# Editing a nanobody against a bacterial GIY-YIG domain protein

The surface this nanobody covers is a stretch of strand rich in aromatic side chains, flanked by helices and the target's C-terminal tail. The target is a bacterial GIY-YIG domain-containing protein.

Target sequence: MPRQNQYNFYVYITTNIRHTVFYTGVCNSLSRRIWEHKNKKIPGFTSKYNTDKLVYYEHFDNISYAIEREKKLKKLSHRNKVLLINKFNSDWKDLFDNKHSY

Starting nanobody: QVQLVETGGGLVQTGGSLRLSCKASGRLLNIQDMGWFRQAPGKERDFVAKISVVTGTPTYADSVKGRFTISRDNASNMVYLLMNNLKPEDTAVYYCAAIKFVPSSSGEFQPYYYWGQGTQVTVSS

Predicted starting complex, target first:
């Protein structure tokens, strides 16, 4: 059988502790990317504004769809990002947390 | 924390139609997709269809494309599978699923599935 390609792409939103600043990104490893943000391994916006709390993500198995979605999310106003996060993660939990609410 | 209840299964003749329904309840936070899987006796549970909770984009297994339609009512957390032109090979227990991606002990986000109890679909010749 041909090898099945497993593709995992994530479009995500992080925020600071006060939930006042948002960062939107795309990656192929959400755990590594958020770890890098939290440990300031990526210079730029997220290290400057401490936007390392993962509050939203979407999974894709196709990079083109993920990139298209990232562009749309980046264009959202602050208010519309808040509305989106409220629908997905109404408790505003850090979704990187090891302890899961199942 | 998530409960899924399927309805709409039954006996139908080849070429017939059925519509499955799934009601989701409980803590539905961070659910990415809802969908349907099926399992025939002695076989593995196979993907049928899913729909993104966020975007509404459907995805289908090749074996059901053009015959099955998945849809979701955003307000009620109901997911439907309309099955047309049913064939004997569609006979299976159909399970509703809710899917989220969570951190695992390995450190990577991985799919986590919530399952319903299943509803039998039997397609007679």
């Amino acid at each position: 059988m041909p090898r099945q390609n497993q593709y995992n792409f994530y479009v995500y939103i992080t925020t600071n502790i006060r939930h006042t600043v948002f960062y939107t990104g795309v990656c192929n490893s959400l755990s590594r990317r958020i770890w890098e943000h939290k440990n300031k391994k990526i210079p730029g916006f997220t290290s400057k504004y401490n936007t390392d709390k993962l509050v939203y993500y979407e999974h894709f198995d196709n990079i083109s769809y993920a990139i298209e979605r990232e562009k749309k999310l980046k264009k959202l106003s602050h208010r519309n990002k808040v509305l989106l996060i409220n629908k997905f993660n109404s408790d505003w939990k850090d979704l990187f947390d090891n302890k899961h609410s199942y | 924390q998530v409960q899924l209840v399927e309805t709409g299964g039954g006996l139908v003749q080849t070429g017939g139609s059925l519509r499955l329904s799934c009601k989701a309840s409980g803590r539905l936070l961070n659910i990415q997709d809802m969908g349907w899987f099926r399992q025939a006796p002695g076989k593995e549970r196979d993907f049928v269809a899913k729909i993104s909770v966020v975007t509404g984009t459907p995805t289908y297994a090749d074996s059901v494309k053009g015959r099955f339609t998945i849809s979701r009512d955003n307000a009620s957390n109901m997911v439907y599978l309309l099955m047309n032109n049913l064939k004997p090979e569609d006979t299976a227990v159909y399970y509703c699923a809710a899917i989220k991606f969570v951190p695992s002990s390995s450190g990577e986000f991985q799919p986590y599935y919530y399952w319903g109890q299943g509803t039998q679909v039997t397609v007679s010749s």

All structures and binding outcomes here are computed predictions, not measurements. Residues are numbered sequentially along each chain, without an antibody numbering scheme.

At the start, the binder's CDR1 loop meets the target's Tyr57 to His59 and Phe88, while CDR3 spans from the target's Ser31 to its terminal Tyr102. Each design modifies the best design so far.

## Design 1: K100N and P103Y

In the binder's CDR3, Lys100 rests against target Tyr102, and Pro103 grazes the target's tail. Together, K100N and P103Y are likely a large setback. No reliable pose emerges, so neither edit can be singled out, and both are dropped.

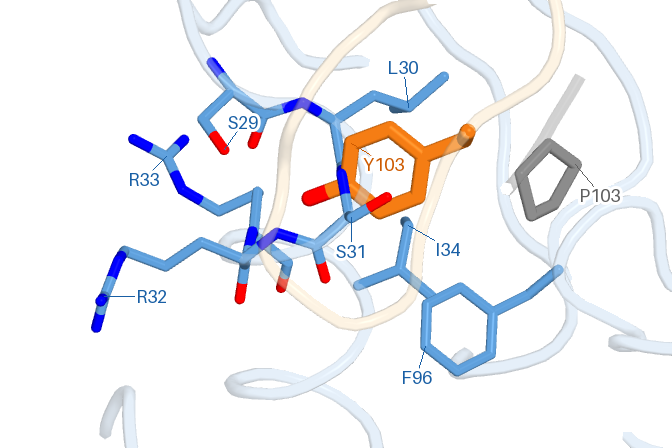
P103Y laid onto the earlier pose, with the old side chain gray, the new one orange and target residues, including Leu30, Ser31 and Phe96, blue. Here and below, any dashes link polar atoms that lie close in one sampled model; the description keeps to bonds found in a majority of the models.

## Design 2: P103W

This edit changes only Pro103, which lightly touches target Leu95, Phe96 and Asp97. Following P103W, the binder is predicted to bind far more weakly. It cannot be placed with confidence. Tryptophan may be too bulky here, or the loop may need proline's rigidity.

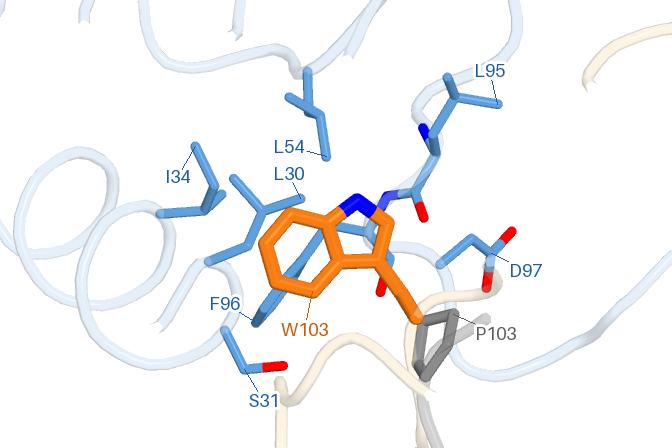
P103W laid onto the earlier pose, near target Leu30, Leu95 and Phe96.

## Design 3: D33Y and T55A

Asp33 in CDR1 has no stable target contact, and Thr55 in CDR2 brushes target Glu58 and Arg69. Versus the starting design, this pair is predicted to bind better.

Tyr33 lies against target His59 and hydrogen bonds to its side chain and backbone, while Ala55 makes no lasting contact. Binder Lys50 gains a salt bridge to target Asp61, although binder Asn30 loses its backbone hydrogen bond to target Phe88. The tyrosine is a plausible contributor, but this design does not separate the edits. Both are carried forward.

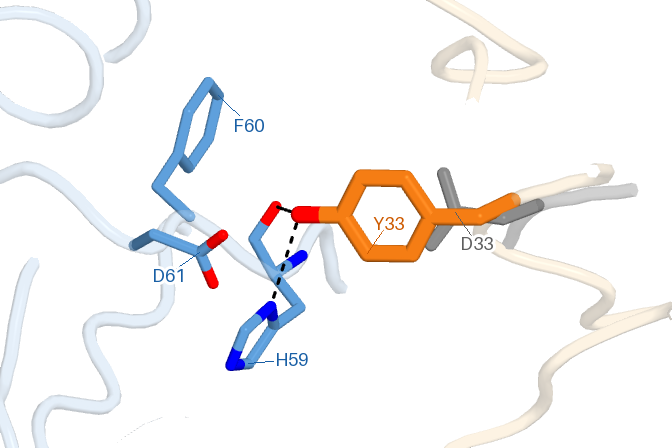
D33Y beside target His59, Phe60 and Asp61.

## Design 4: G107E

The backbone of Gly107 in CDR3 hydrogen bonds to target Ser31. G107E is likely a setback. Glu107 finds no steady partner, and binder Phe109 loses its packing against target Tyr10, though binder Glu108 gains hydrogen bonds to the target backbone. Glycine may permit a loop shape that glutamate disfavors.

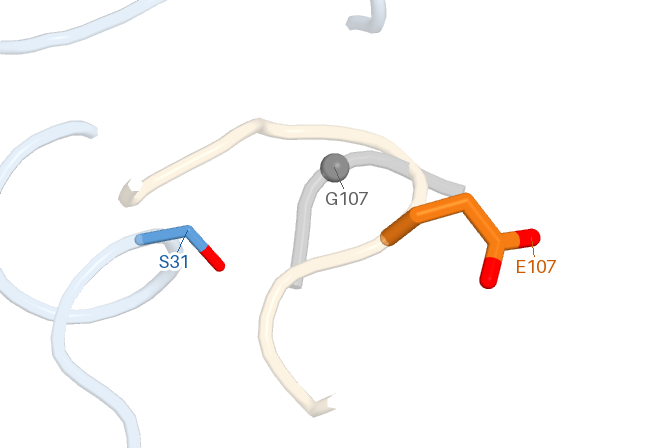
G107E beside target Ser31.

## Design 5: Y33L

Binder Tyr33 engages target His59 through packing and hydrogen bonds. Following Y33L, predicted binding is much weaker. Leu33 keeps none of those contacts, suggesting that hydrophobicity alone cannot replace a ring bearing a hydroxyl.

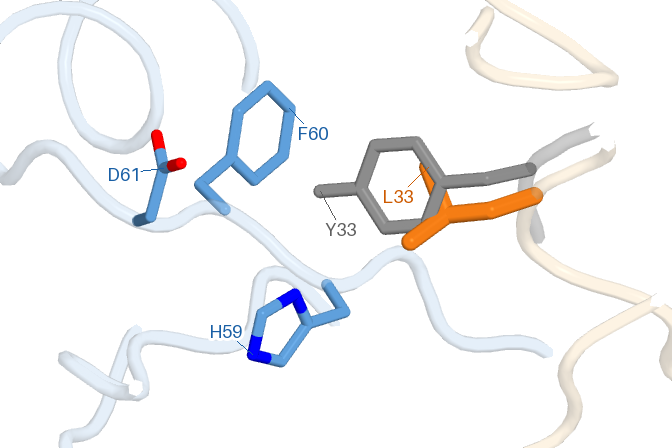
Y33L near target His59, Phe60 and Asp61.

## Design 6: F109D

Phe109 in CDR3 sits against target Tyr10, Leu30, Ser31 and Tyr57. Versus the best design so far, F109D is expected to bind about equally well.

Asp109 hydrogen bonds to target Ser29 and Ser31 and to the backbone of Leu30 and Ser31. Aspartate suits the exposed amide groups at the start of a helix, so polar contacts may compensate for lost aromatic packing. With no clear gain, Phe109 stays.

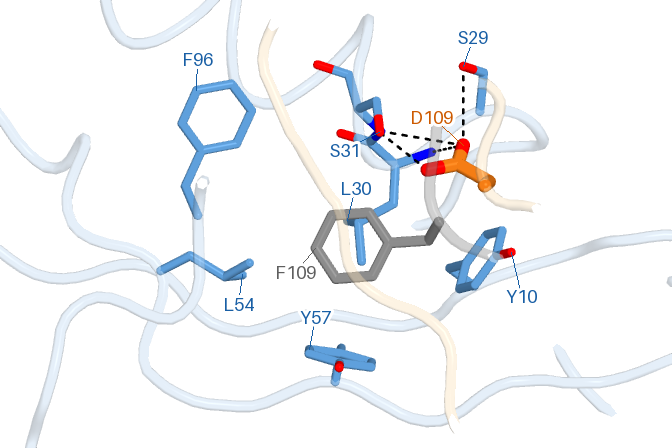
F109D among target Tyr10, Ser29, Leu30, Ser31 and Tyr57.

## Design 7: F101L

Phe101 in CDR3 contacts target Tyr10 and His59, and its backbone hydrogen bonds to target Tyr57. F101L is likely a major setback. The modelled complex has no dependable pose, perhaps because branched leucine cannot match a flat ring against these aromatic neighbors.

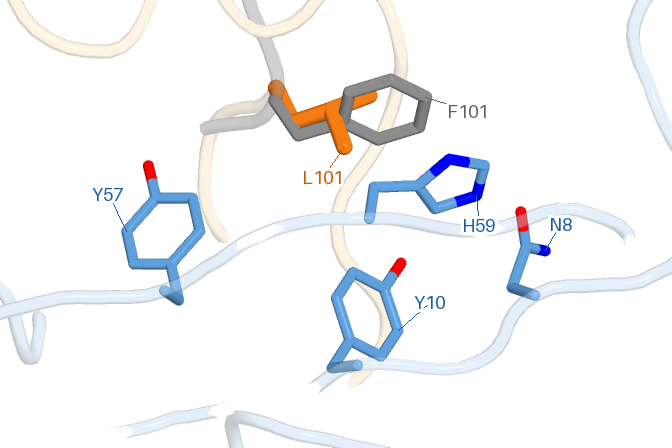
F101L with target Tyr10, Tyr57 and His59.

## Design 8: P111S

Pro111 in CDR3 has no persistent contact with the target. Following P111S, the binder is predicted to bind far more weakly. Its placement becomes uncertain. Contacts do not explain this, but proline may hold the loop in shape.

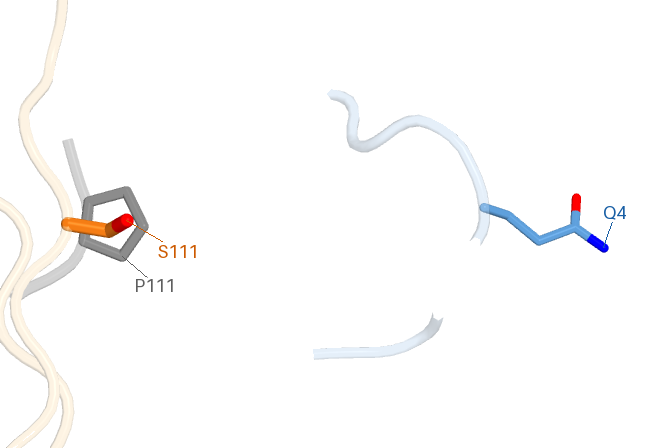
P111S near target Gln4.

## Design 9: Y33S

This edit shrinks binder Tyr33, the partner of target His59. Against the best design so far, Y33S is predicted to bind worse. Ser33 makes no stable contact. It retains a hydroxyl but probably lacks the reach and packing surface that the ring supplies.

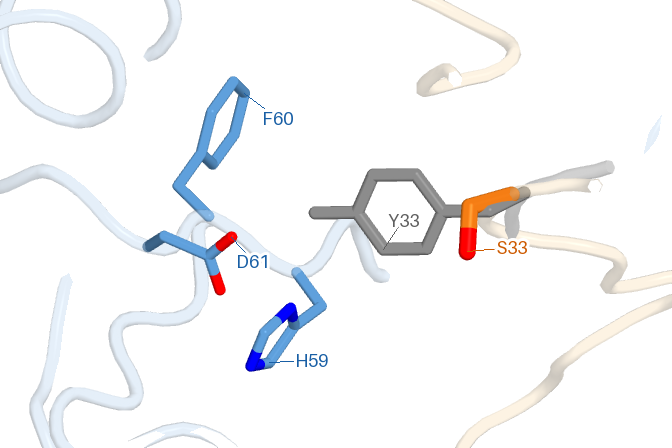
Y33S near target His59, Phe60 and Asp61.

## Design 10: F101G and V102I

Binder Phe101 meets target Tyr10 and His59, while binder Val102 touches target Tyr102. These edits are likely a large setback. No trustworthy pose results. Losing the ring is a reasonable suspect given F101L, although the effect of V102I is unresolved.

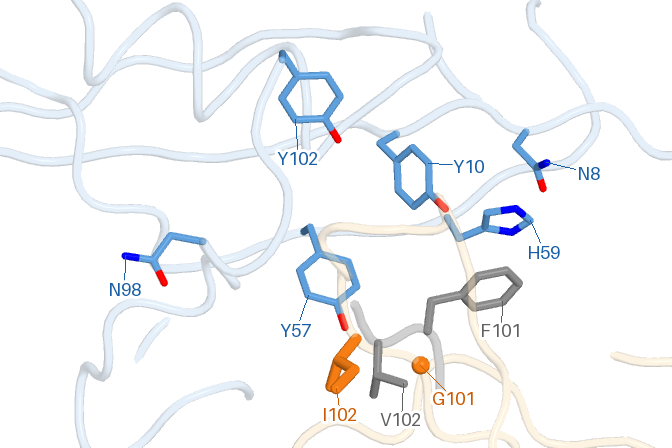
F101G and V102I with target Tyr10, His59 and Tyr102.

## Design 11: Q32N

Gln32 in CDR1 hydrogen bonds to the target backbone at Tyr57 and His59 and leans on target Tyr57 and Phe88. Following Q32N, the binder is expected to bind more weakly. Asn32 only skims these residues. Being one methylene shorter, it probably cannot deliver its amide to the strand.

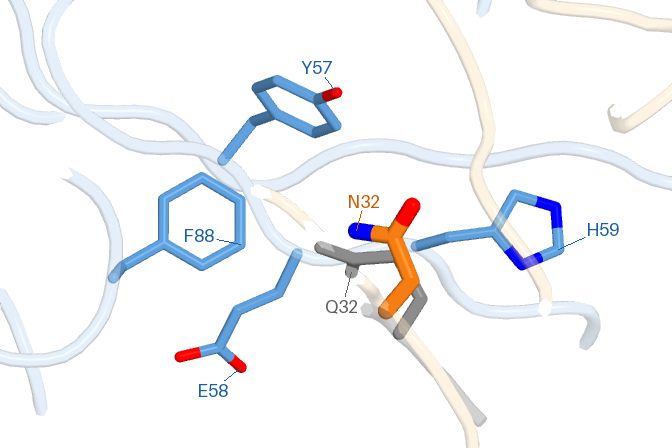
Q32N beside target Tyr57, His59 and Phe88.

## Design 12: Y113W

Tyr113 in CDR3 rests on target Pro2. Y113W is likely a setback. Trp113 keeps that contact and adds none, while binder Gln32 loses touch with target Phe88. The local contacts offer no clear explanation.

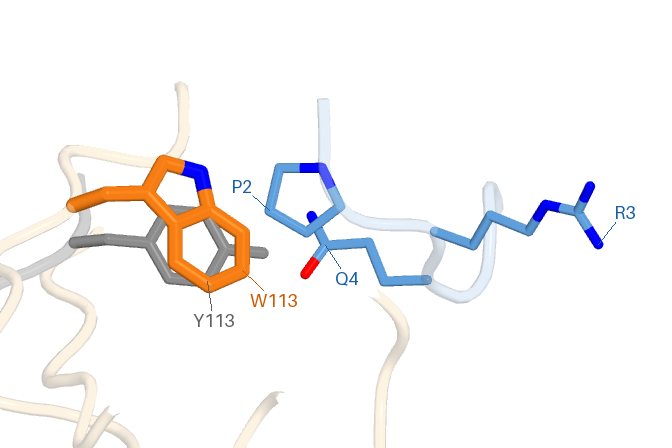
Y113W beside target Pro2, Arg3 and Gln4.

## Design 13: P111N

Asparagine replaces binder Pro111, which has no steady target partner. Following P111N, computed binding is far weaker. Again there is no reliable pose. Two polar replacements now behave alike, supporting the inference that proline's backbone constraint matters.

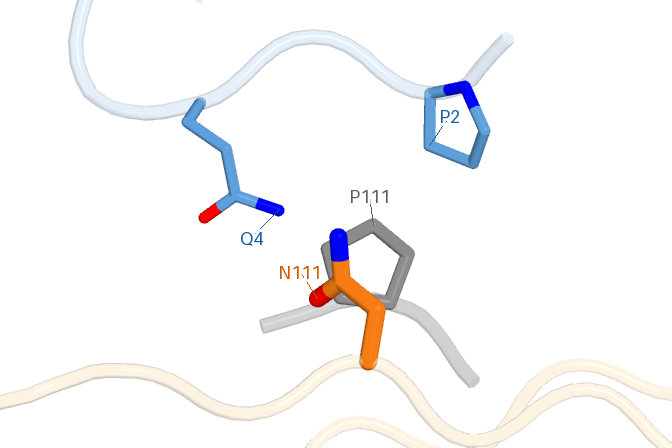
P111N near target Pro2 and Gln4.

## Design 14: N30G and T57I

Asn30 in CDR1 lies against target Phe88, and Thr57 in CDR2 has no lasting contact. Versus the best design so far, the pair is predicted to bind better.

Binder Ile57 now meets target Tyr65. Gly30 only grazes the target, but binder Leu29 settles against target Phe88, and binder Gln32 trades that ring for packing on target Glu58 and His59. A more flexible CDR1, a new hydrophobic contact or both may be responsible. Both edits are carried forward.

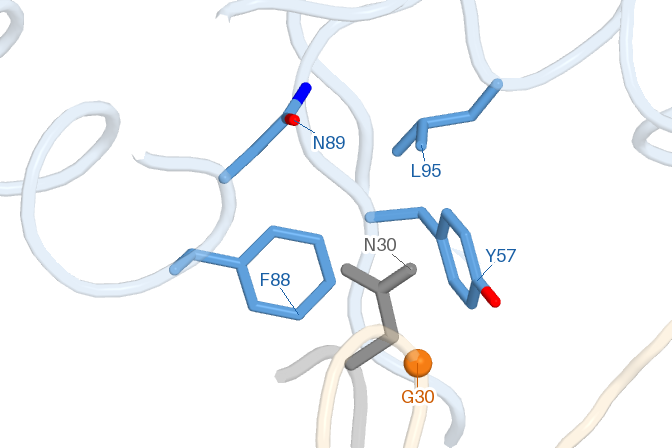
N30G near target Tyr57, Phe88, Asn89 and Leu95.

## Design 15: K50I and F101R

Lys50 in CDR2 forms a salt bridge with target Asp61, and binder Phe101 contacts target Tyr10 and His59. The pair is likely a severe setback. The binder cannot be confidently positioned. Removing a charge pair and putting a charge in an aromatic site could each contribute.

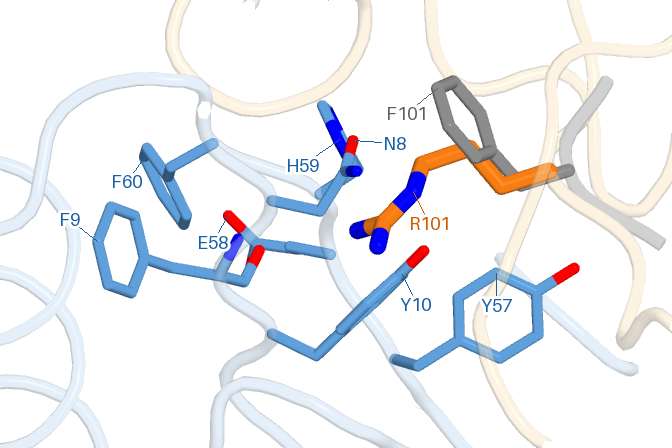
F101R laid onto the earlier pose, among target Tyr10, Tyr57 and His59.

## Design 16: I31L

Ile31 in CDR1 makes no stable target contact. Following I31L, the binder is predicted to bind much more strongly.

Leu31 itself merely brushes target Phe88. However, binder Leu29 gains packing against target Ser101 and Tyr102, and binder Arg27 also reaches Tyr102. Moving the side chain's branch point away from the backbone may let CDR1 fit better against the target's tail. The edit is carried forward.

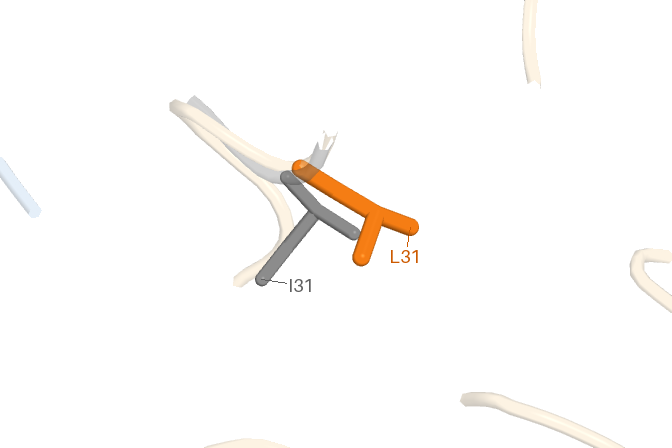
I31L, with no target residue close enough to be drawn.

## Design 17: I57T and V102L

Binder Ile57 now lies against target Phe60 and Tyr65, and binder Val102 against target Tyr102. Compared with the best design so far, this pair is expected to bind worse. Leu102 preserves its contact, whereas Thr57 has no steady partner. Lost hydrophobic packing in CDR2 is a plausible cause, though V102L may share the cost.

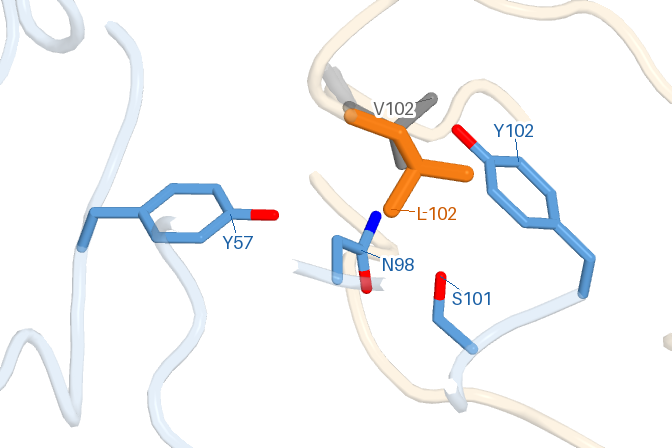
V102L near target Tyr57, Asn98, Ser101 and Tyr102.

## Design 18: Y33D

This edit returns binder Tyr33, still paired with target His59, to the original aspartate. Y33D is likely a large setback. Asp33 makes no stable contact, the pose shifts, and binder Arg27 and Leu29 lose some packing. Because Ala55 remains, this reversal isolates the tyrosine's value in the current design.

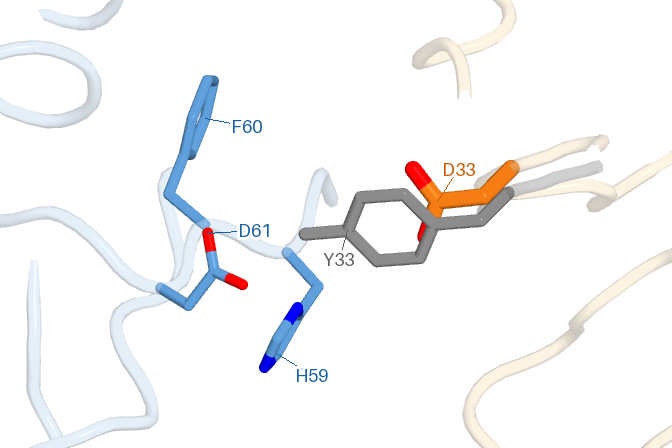
Y33D near target His59, Phe60 and Asp61.

## The resulting nanobody

The best overall is design 16, which carries N30G, I31L, D33Y, T55A and T57I. It is predicted to bind far better than the start, with a confidently modelled interface.

Final sequence: QVQLVETGGGLVQTGGSLRLSCKASGRLLGLQYMGWFRQAPGKERDFVAKISVVAGIPTYADSVKGRFTISRDNASNMVYLLMNNLKPEDTAVYYCAAIKFVPSSSGEFQPYYYWGQGTQVTVSS

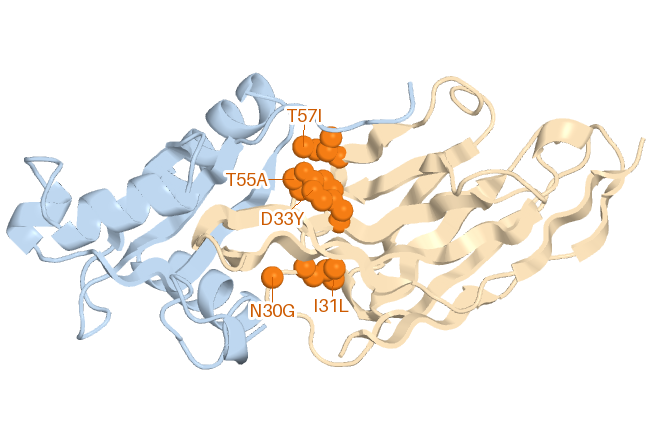
The final complex, with the target pale blue, the binder pale orange and side chains that differ from the start as orange spheres.

## What this target wants from a binder

The predictions favor a binder that grips the target strand around His59 with rings and hydrogen bonds. On the binder, that means tyrosine at 33, phenylalanine at 101 and, at 32, a glutamine long enough to reach the target backbone.

Around this center, the favored design sets binder Ile57 against target Phe60 and Tyr65 and pairs binder Lys50 with target Asp61, although neither was edited alone. Binder Leu29 covers target Phe88 and the tail, apparently helped by leucine at binder position 31. Binder position 109 is more tolerant, accepting either phenylalanine's packing or aspartate's hydrogen bonds.

The predictions disfavor removing the binder's rings at 33 and 101, shortening Gln32, or placing tryptophan at 103 or 113. They also favor keeping binder Pro103, Gly107 and Pro111, which probably shape CDR3. As Pro111 illustrates, a residue without a steady target contact is not necessarily free to change.